Mutations in a minibinder against MltG

The surface that the binder covered on MltG, a bacterial endolytic transglycosylase, consisted mostly of loops with exposed backbone and acidic side chains, together with a partly helical patch of aromatic and hydrophobic residues.

Target sequence: MMLAQYQFETLSLDYSFADGKGLSHYDILKIASLIEKEAYIADERALISAVIHNRLDIDMALGIDAALCYFLDKWENDLTLTDLETDTEYNTRLYAGLPPTPICNTGLASIEAALHPADVEYLYFVVNDSEKHTHAFANTLEEHERNISETK

Starting binder, 85 residues: QPSPVDRAARELSYGGIFSAAGLAALREFYETADLSPADRAELESLIAEIAAAIAARKGGRPVSRDNREIRERLRRLFRRIRERR

Predicted starting complex, target first:
């Protein structure tokens, strides 16, 4: 489906970062849709964008279950262990790279964050406050696992 | 202190099996682990099959049932290695 409204609104955006990485306009929409689903607060959009871009740079799976939820037409709380093993390109636990399509409609703020990630080296994030829906970020697996244990 | 197989499984769970990050974790495991000849041969075959699956995917080929079987074989191999220790 053509999103003519988004095409009009994106005419003035700066795609130079995406161009330098070989990311198409459609790739940016895919990234923005992942940000839209993962970021609850505005301050975290650029941080989550950085994790996505950093993982893509090293061909690491994105680990964003929202894409699998889109494919299965399920809410994240309804995913089963069997669901998590579904063999699809939308399963970003199994396959590196972006899902085949955007997974939701995206707002301009998420598109801007996809174009302007924070300048950080983070590769991991985990919910650290379920009431505020904020995240702790990490560069290494060891740090990430500590963050997981501290959110209890 | 995680065992080599537990470290590899951890890295795969975050990096994904069908990714350059996942292949790197498996290759390091292949080089550093103390494996029986049978387990070493199976791991070598799996690494080659995963590399081929990544290459096929970059060529536009969709996910196939062979990838599910590759994942099941890898899981069984890791379980077998864990039980031996």
């Amino acid at each position: 489906m053509m999103l003519a409204q988004y095409q009009f609104e994106t005419l003035s955006l700066d795609y130079s970062f995406a161009d330098g990485k070989g990311l198409s306009h459609y790739d940016i929409l895919k990234i923005a849709s992942l940000i839209e689903k993962e970021a609850y607060i505005a301050d975290e959009r650029a941080l989550i964008s950085a994790v996505i871009h950093n993982r893509l740079d090293i061909d690491m799976a994105l680990g964003i279950d929202a894409a699998l939820c889109y494919f299965l037409d399920k809410w994240e709380n309804d995913l089963t262990l069997t669901d998590l093993e579904t063999d699809t390109e939308y399963n970003t636990r199994l396959y590196a790279g972006l899902p085949p399509t955007p997974i939701c409609n995206t707002g301009l703020a998420s598109i801007e964050a996809a174009l302007h990630p924070a300048d950080v080296e983070y590769l991991y994030f985990v919910v650290n406050d379920s009431e505020k829906h904020t995240h702790a970020f990490a560069n290494t697996l060891e740090e990430h696992e500590r963050n997981i244990s501290e959110t209890k | 202190q995680p065992s080599p197989v537990d470290r590899a499984a951890r890295e795969l769970s975050y990096g994904g099996i069908f990714s350059a990050a996942g292949l790197a974790a498996l290759r390091e495991f292949y080089e550093t682990a103390d494996l029986s000849p049978a387990d070493r041969a199976e791991l070598e075959s799996l690494i080659a099959e995963i590399a081929a699956a990544i290459a096929a995917r970059k060529g536009g080929r969709p996910v196939s049932r062979d990838n599910r079987e590759i994942r099941e074989r890898l899981r069984r191999l890791f379980r077998r290695i864990r039980e031996r220790r």

All structures and outcomes here were predictions, with no experimental measurements behind them. Each trial was compared with the parent sequence, meaning the best design up to that point.

Trial 1 put asparagine in place of binder Ala21 and leucine in place of Val63. Ala21, in helix 2, shared a backbone hydrogen bond with target Asp59 and touched Met60; Val63, in a loop, lay against target Asp87 and Tyr95. This variant's predicted binding was stronger than that of the parent sequence, and both mutations were kept. Asn21 preserved the old contacts, while Leu63 also reached target Thr88 and Glu89. Binder Lys58 gained a salt bridge to target Asp59, and binder Arg71 stopped resting against Asp87. Leucine's longer reach may have helped, though neither mutation was tested alone.

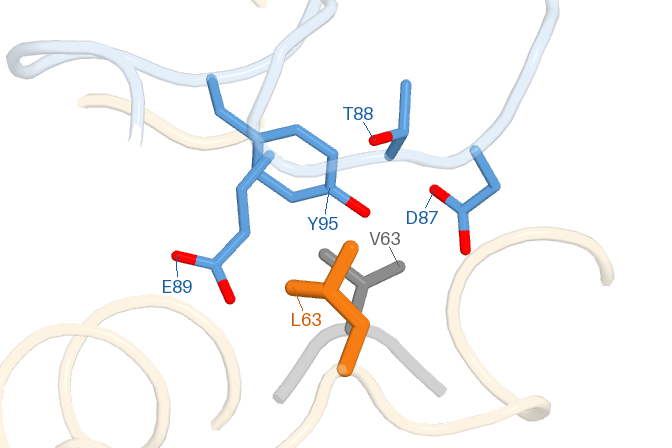
Leucine (new side chain, orange) in place of Val63 (old, gray), with target Asp87, Thr88, Glu89 and Tyr95 in blue. Throughout, dashed lines are the polar contacts of just the one model drawn; the description keeps to bonds found in a majority of the models.

Trial 2 put threonine in place of Arg57, a helix 3 residue that formed a salt bridge with target Glu89, lay against Tyr95 and hydrogen-bonded to the Ala96 backbone. The modelled interaction lost much of its strength. Thr57 only grazed Tyr95, probably because a short, neutral side chain could replace neither arginine's reach nor its charge.

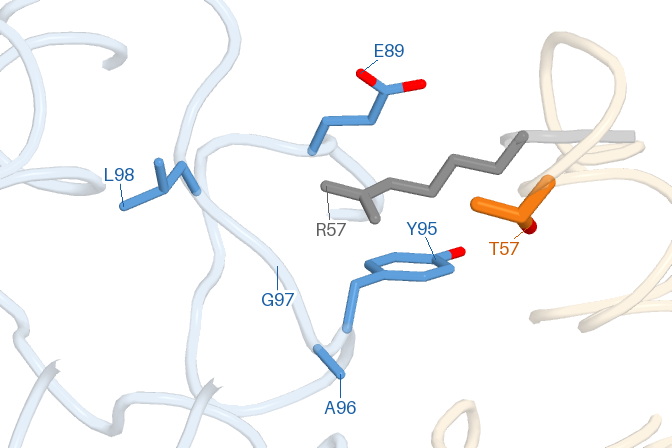
Threonine in place of Arg57, with target Glu89, Tyr95 and Ala96.

Trial 3 put histidine in place of Arg10 and tryptophan in place of Arg71. Arg10, in helix 1, touched target Leu141 and paired with Glu145. Arg71, in helix 4, formed salt bridges with target Glu85 and Asp87, hydrogen-bonded to the Glu85 backbone and touched Leu94. The mutations made predicted binding far weaker. His10 only hydrogen-bonded to Glu145, and Trp71 kept just the Leu94 contact, suggesting that lost charge pairing at either site or both was costly.

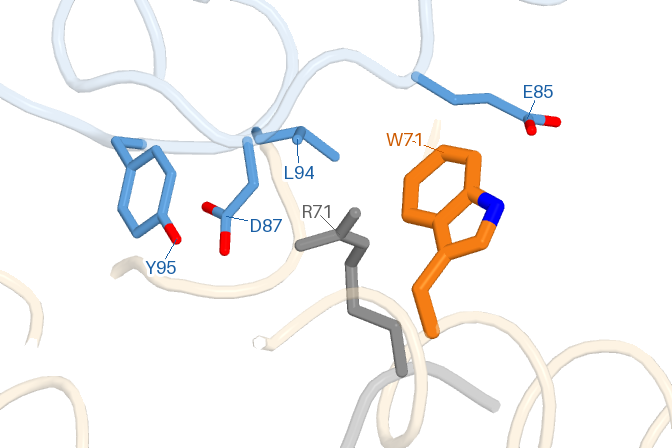
Tryptophan in place of Arg71, with target Glu85, Asp87 and Leu94.

Trial 4 put asparagine in place of Arg68, which leaned on target Asp87 from helix 4. In silico, affinity declined sharply, and the variant could not be placed reliably on the target. A long, positive side chain may have suited this acidic stretch.

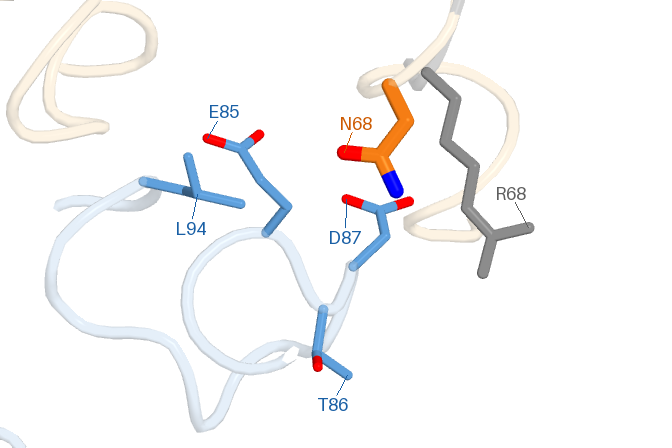
Asparagine in place of Arg68, overlaid on the parent pose, with target Glu85 and Asp87.

Trial 5 put asparagine in place of Gly15 and glutamate in place of Arg68. Gly15, in helix 1, shared a backbone hydrogen bond with target Ala61, while Arg68 touched target Asp87. The pair appeared highly detrimental to predicted binding, leaving no dependable pose. Repulsion between Glu68 and the target's acids was plausible, as was crowding by Asn15, but their effects could not be separated.

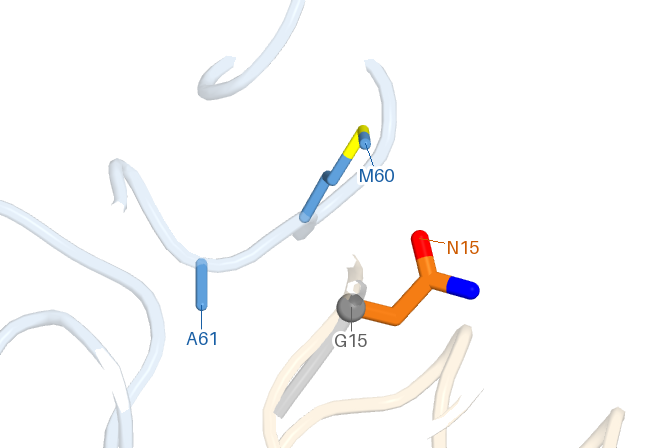
Asparagine in place of Gly15, with target Met60 and Ala61.

Trial 6 put leucine in place of Ala20, a helix 2 residue that touched target Asp59 and hydrogen-bonded to it through its own backbone. Predicted target engagement improved, and the mutation was carried forward. Leu20 kept those contacts, and both its backbone and binder Ser19 gained hydrogen bonds to the Asp59 backbone. The larger side chain may have seated this segment more snugly.

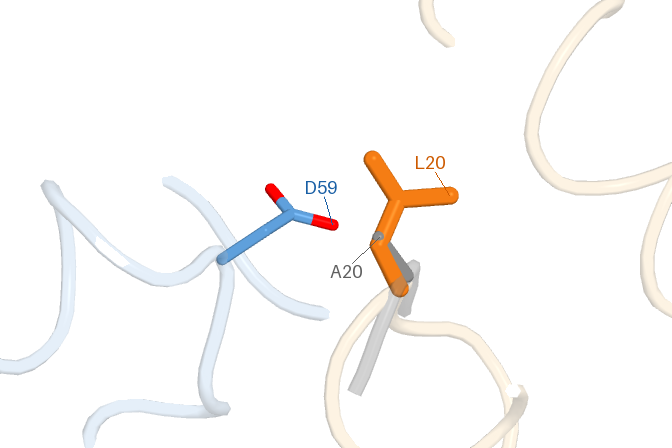
Leucine in place of Ala20, with target Asp59.

Trial 7 put aspartate in place of Glu11 and tyrosine in place of Phe18. Glu11, in helix 1, only brushed target Leu141; Phe18, in a loop, lay against target Tyr95 and shared backbone hydrogen bonds with Leu94 and Ala96. This variant's computed binding was far weaker than that of the parent sequence, and its placement was uncertain. The added hydroxyl may have fitted poorly, although a role for Asp11 could not be excluded.

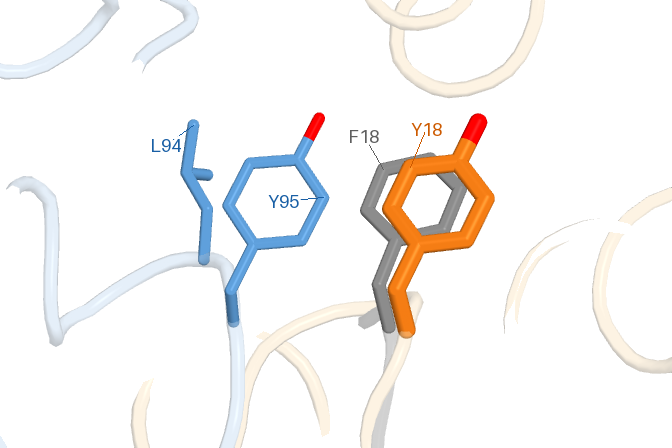
Tyrosine in place of Phe18, overlaid on the parent pose, with target Leu94 and Tyr95.

Trial 8 put phenylalanine in place of Arg71, the partner of target Glu85, Asp87 and Leu94. The predicted interaction lost a great deal of strength, and no trustworthy pose emerged. An aromatic ring presumably could not stand in for arginine's salt bridges and hydrogen bond.

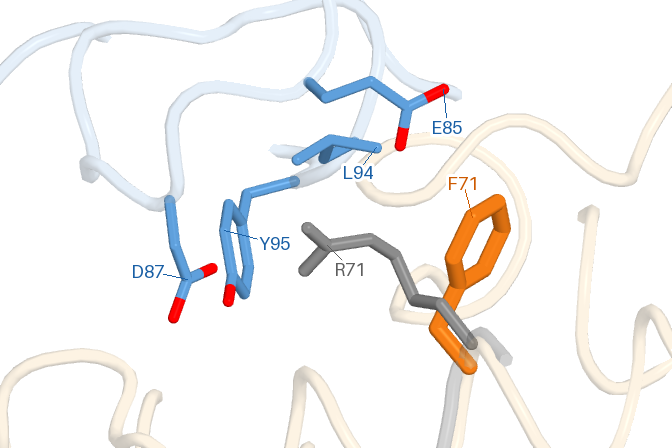
Phenylalanine in place of Arg71, overlaid on the parent pose, with target Glu85, Asp87 and Leu94.

Trial 9 put alanine in place of Arg57, which contacted target Glu89, Tyr95 and Ala96. This made modelled binding much weaker. Ala57 had no lasting contact, and binder Leu20 lost its bond to the target Asp59 backbone. As with threonine, missing length and charge were the likely cause.

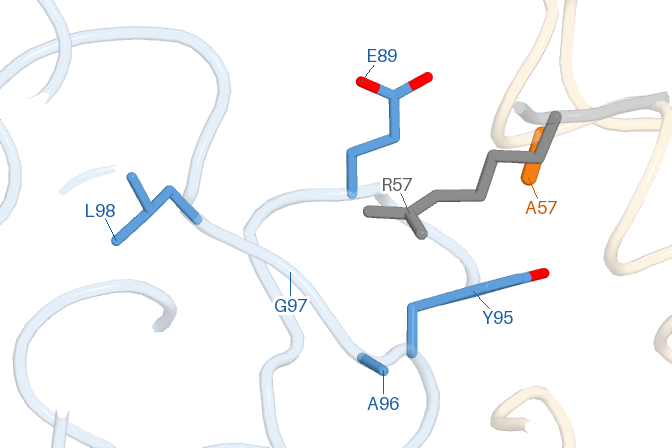
Alanine in place of Arg57, with target Glu89, Tyr95 and Ala96.

Trial 10 put asparagine in place of Lys58, which formed a salt bridge from helix 3 to target Asp59. Computed affinity declined steeply. Asn58 held no steady contact, binder Ser19 lost its bond to Asp59, and binder Arg57 let go of target Glu89 and Tyr95. The lysine's salt bridge may therefore have braced neighbouring contacts.

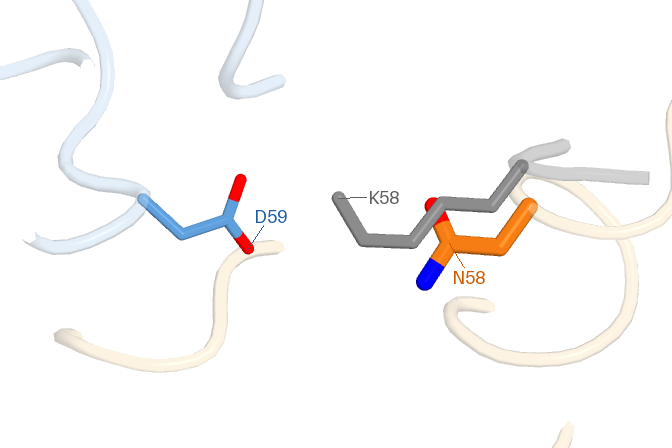
Asparagine in place of Lys58, with target Asp59.

Trial 11 put alanine in place of Gly15, whose backbone bonded to that of target Ala61. The mutation appeared beneficial to predicted binding and joined the parent sequence. Ala15 kept the bond, while binder Tyr14 lost a backbone hydrogen bond to target Arg55. The contacts did not explain the gain; alanine may have steadied helix 1, since it favors helices more than glycine does.

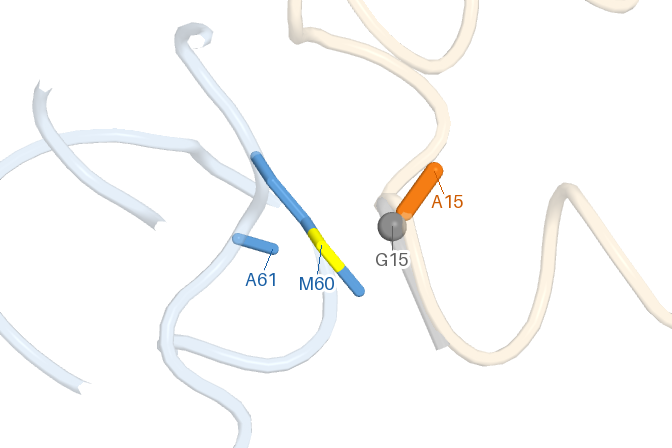
Alanine in place of Gly15, with target Met60 and Ala61.

Trial 12 put glycine in place of Ala33, in a loop, and valine in place of Ile54, in helix 3. Neither original residue consistently touched the target. Predicted target engagement was greatly reduced. The new residues also stayed clear, yet binder Arg10 lost its packing and salt bridge with target Glu145, perhaps through a change in the binder's own fold.

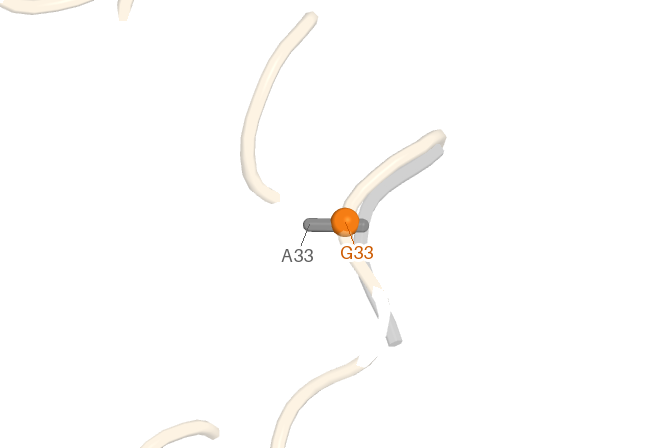
Glycine in place of Ala33, with the parent overlaid on the new pose and no target residue close enough to draw.

Trial 13 put leucine in place of Arg71, which still engaged target Glu85, Asp87 and Leu94. This variant's expected binding was far weaker than that of the parent sequence. Leu71 scarcely reached Leu94, and the binder shifted on the target. Hydrophobic bulk again seemed a poor substitute for positive charge.

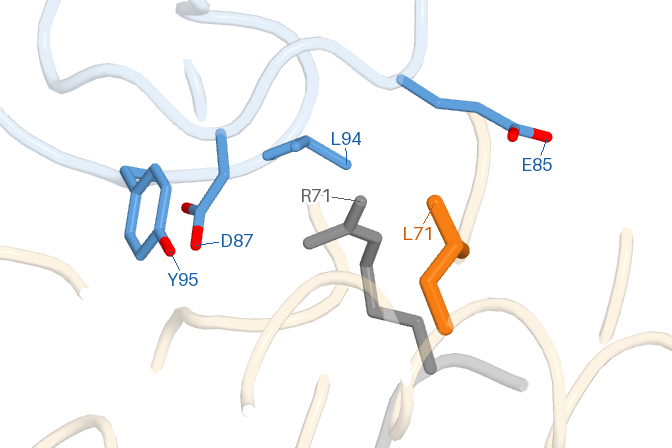
Leucine in place of Arg71, with target Glu85, Asp87 and Leu94.

Trial 14 put glutamate in place of Ala38 and valine in place of Ile54, both helix 3 positions without stable target contacts. The modelled interaction lost strength. Neither new residue engaged the target, but binder Ser19 lost its bond to the target Asp59 backbone. Val54, shared with trial 12, may have loosened the binder's internal packing, but it was never tested alone.

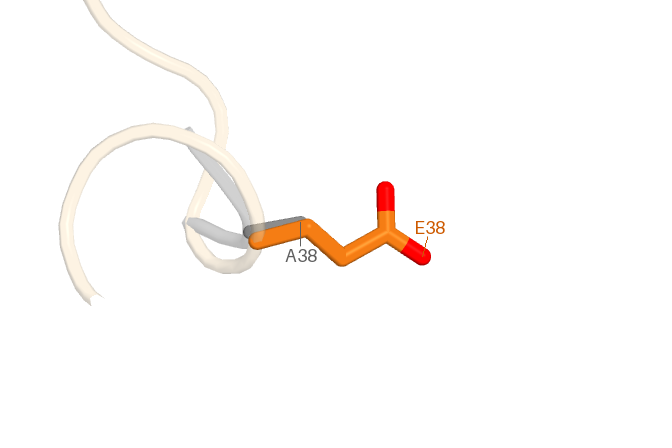
Glutamate in place of Ala38, with no target residue close enough to draw.

Trial 15 put isoleucine in place of Ser19, a loop residue that hydrogen-bonded to the target Asp59 backbone and touched Ala96. This made predicted binding far weaker and left the pose unresolved. A branched side chain without a hydroxyl probably sacrificed the bond and crowded the target's loops.

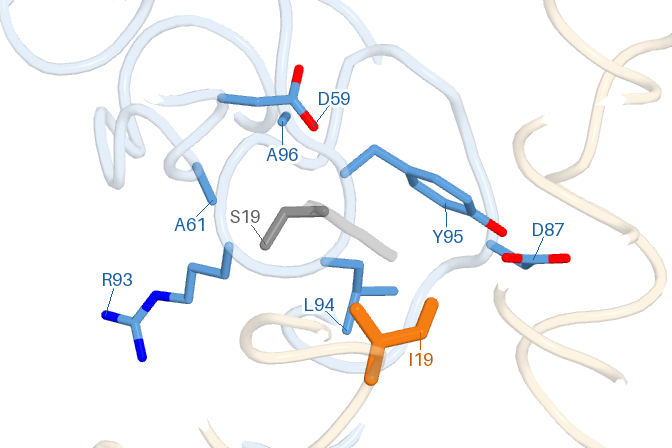
Isoleucine in place of Ser19, overlaid on the parent pose, with target Asp59, Ala61, Tyr95 and Ala96.

Trial 16 put asparagine in place of Arg75, which formed a salt bridge from helix 4 to target Glu85. In silico, affinity was about on par with the parent sequence, which was retained. Asn75 made no lasting contact, so the bridge seemed dispensable, perhaps because binder Arg71 also paired with Glu85.

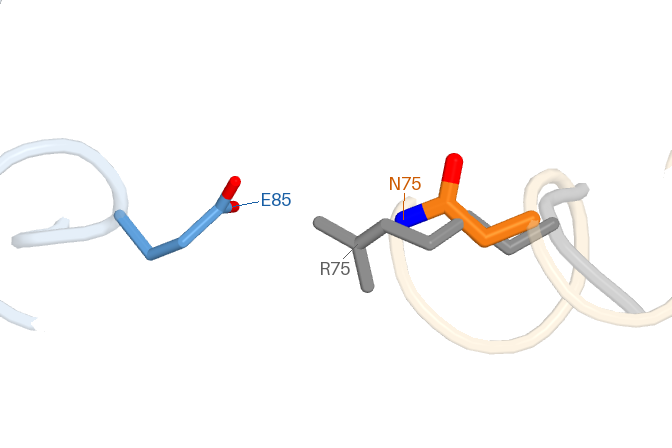
Asparagine in place of Arg75, with target Glu85.

Trial 17 put glycine in place of Asp66 and leucine in place of Arg71, both in helix 4. Asp66 had no regular target partner, whereas Arg71 held target Glu85, Asp87 and Leu94. The pair appeared severely detrimental to computed binding, with no reliable placement. Leu71 alone had caused a large loss in trial 13 and probably sufficed here, leaving the effect of Gly66 unknown.

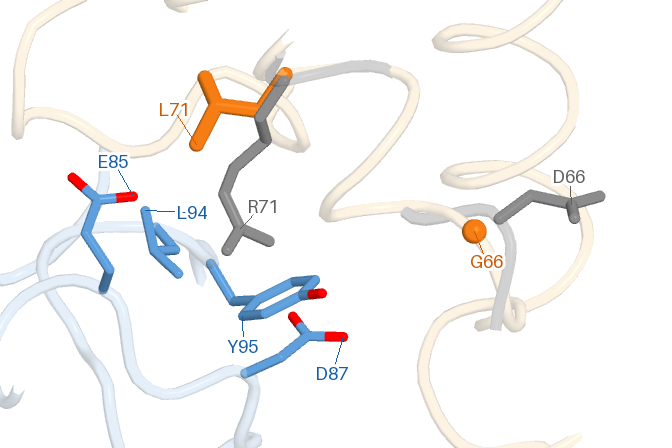
Leucine in place of Arg71 and glycine in place of Asp66, overlaid on the parent pose, with target Glu85, Asp87 and Leu94.

The best design came from trial 11 and carried Ala15, Leu20, Asn21 and Leu63. Its interface was confidently modelled, and its predicted binding was far better than that of the starting binder.

Final sequence: QPSPVDRAARELSYAGIFSLNGLAALREFYETADLSPADRAELESLIAEIAAAIAARKGGRPLSRDNREIRERLRRLFRRIRERR

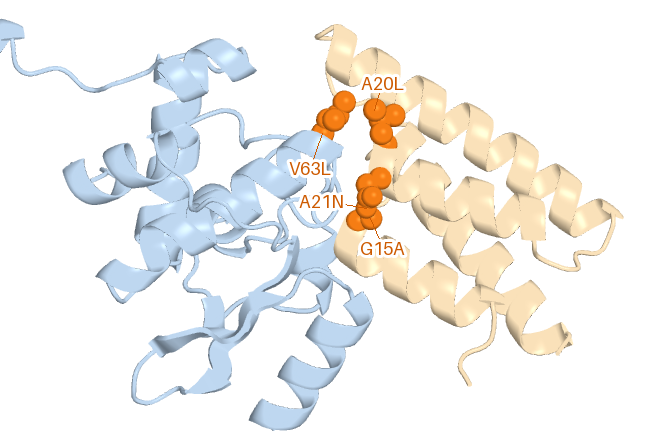
The final complex, with the target pale blue, the binder pale orange and side chains that differ from the start as orange spheres.

The predictions favored long, positive binder side chains facing the target's acids: Arg57 at Glu89 and Tyr95, Lys58 at Asp59, Arg71 at Glu85 and Asp87, and Arg68 near Asp87. Binder Arg75, by contrast, tolerated asparagine. They also favored hydrogen bonding from binder positions 15 to 21 to the backbone of target Asp59, Ala61, Leu94 and Ala96, with alanine at 15, a small, polar serine at 19 and leucine at 20. Binder Asn21 and Leu63 were supported only as a pair. Binder Arg10 and Phe18, never mutated alone, and the untested Tyr14, Ile17 and Asn67 looked worth keeping for their contacts, with Tyr14 covering target Tyr124, Leu141 and His144. The predictions argued against short, neutral residues at binder positions 57, 58 and 68, hydrophobic residues at 71, branched bulk at 19, and the assumption that mutations away from the interface are harmless.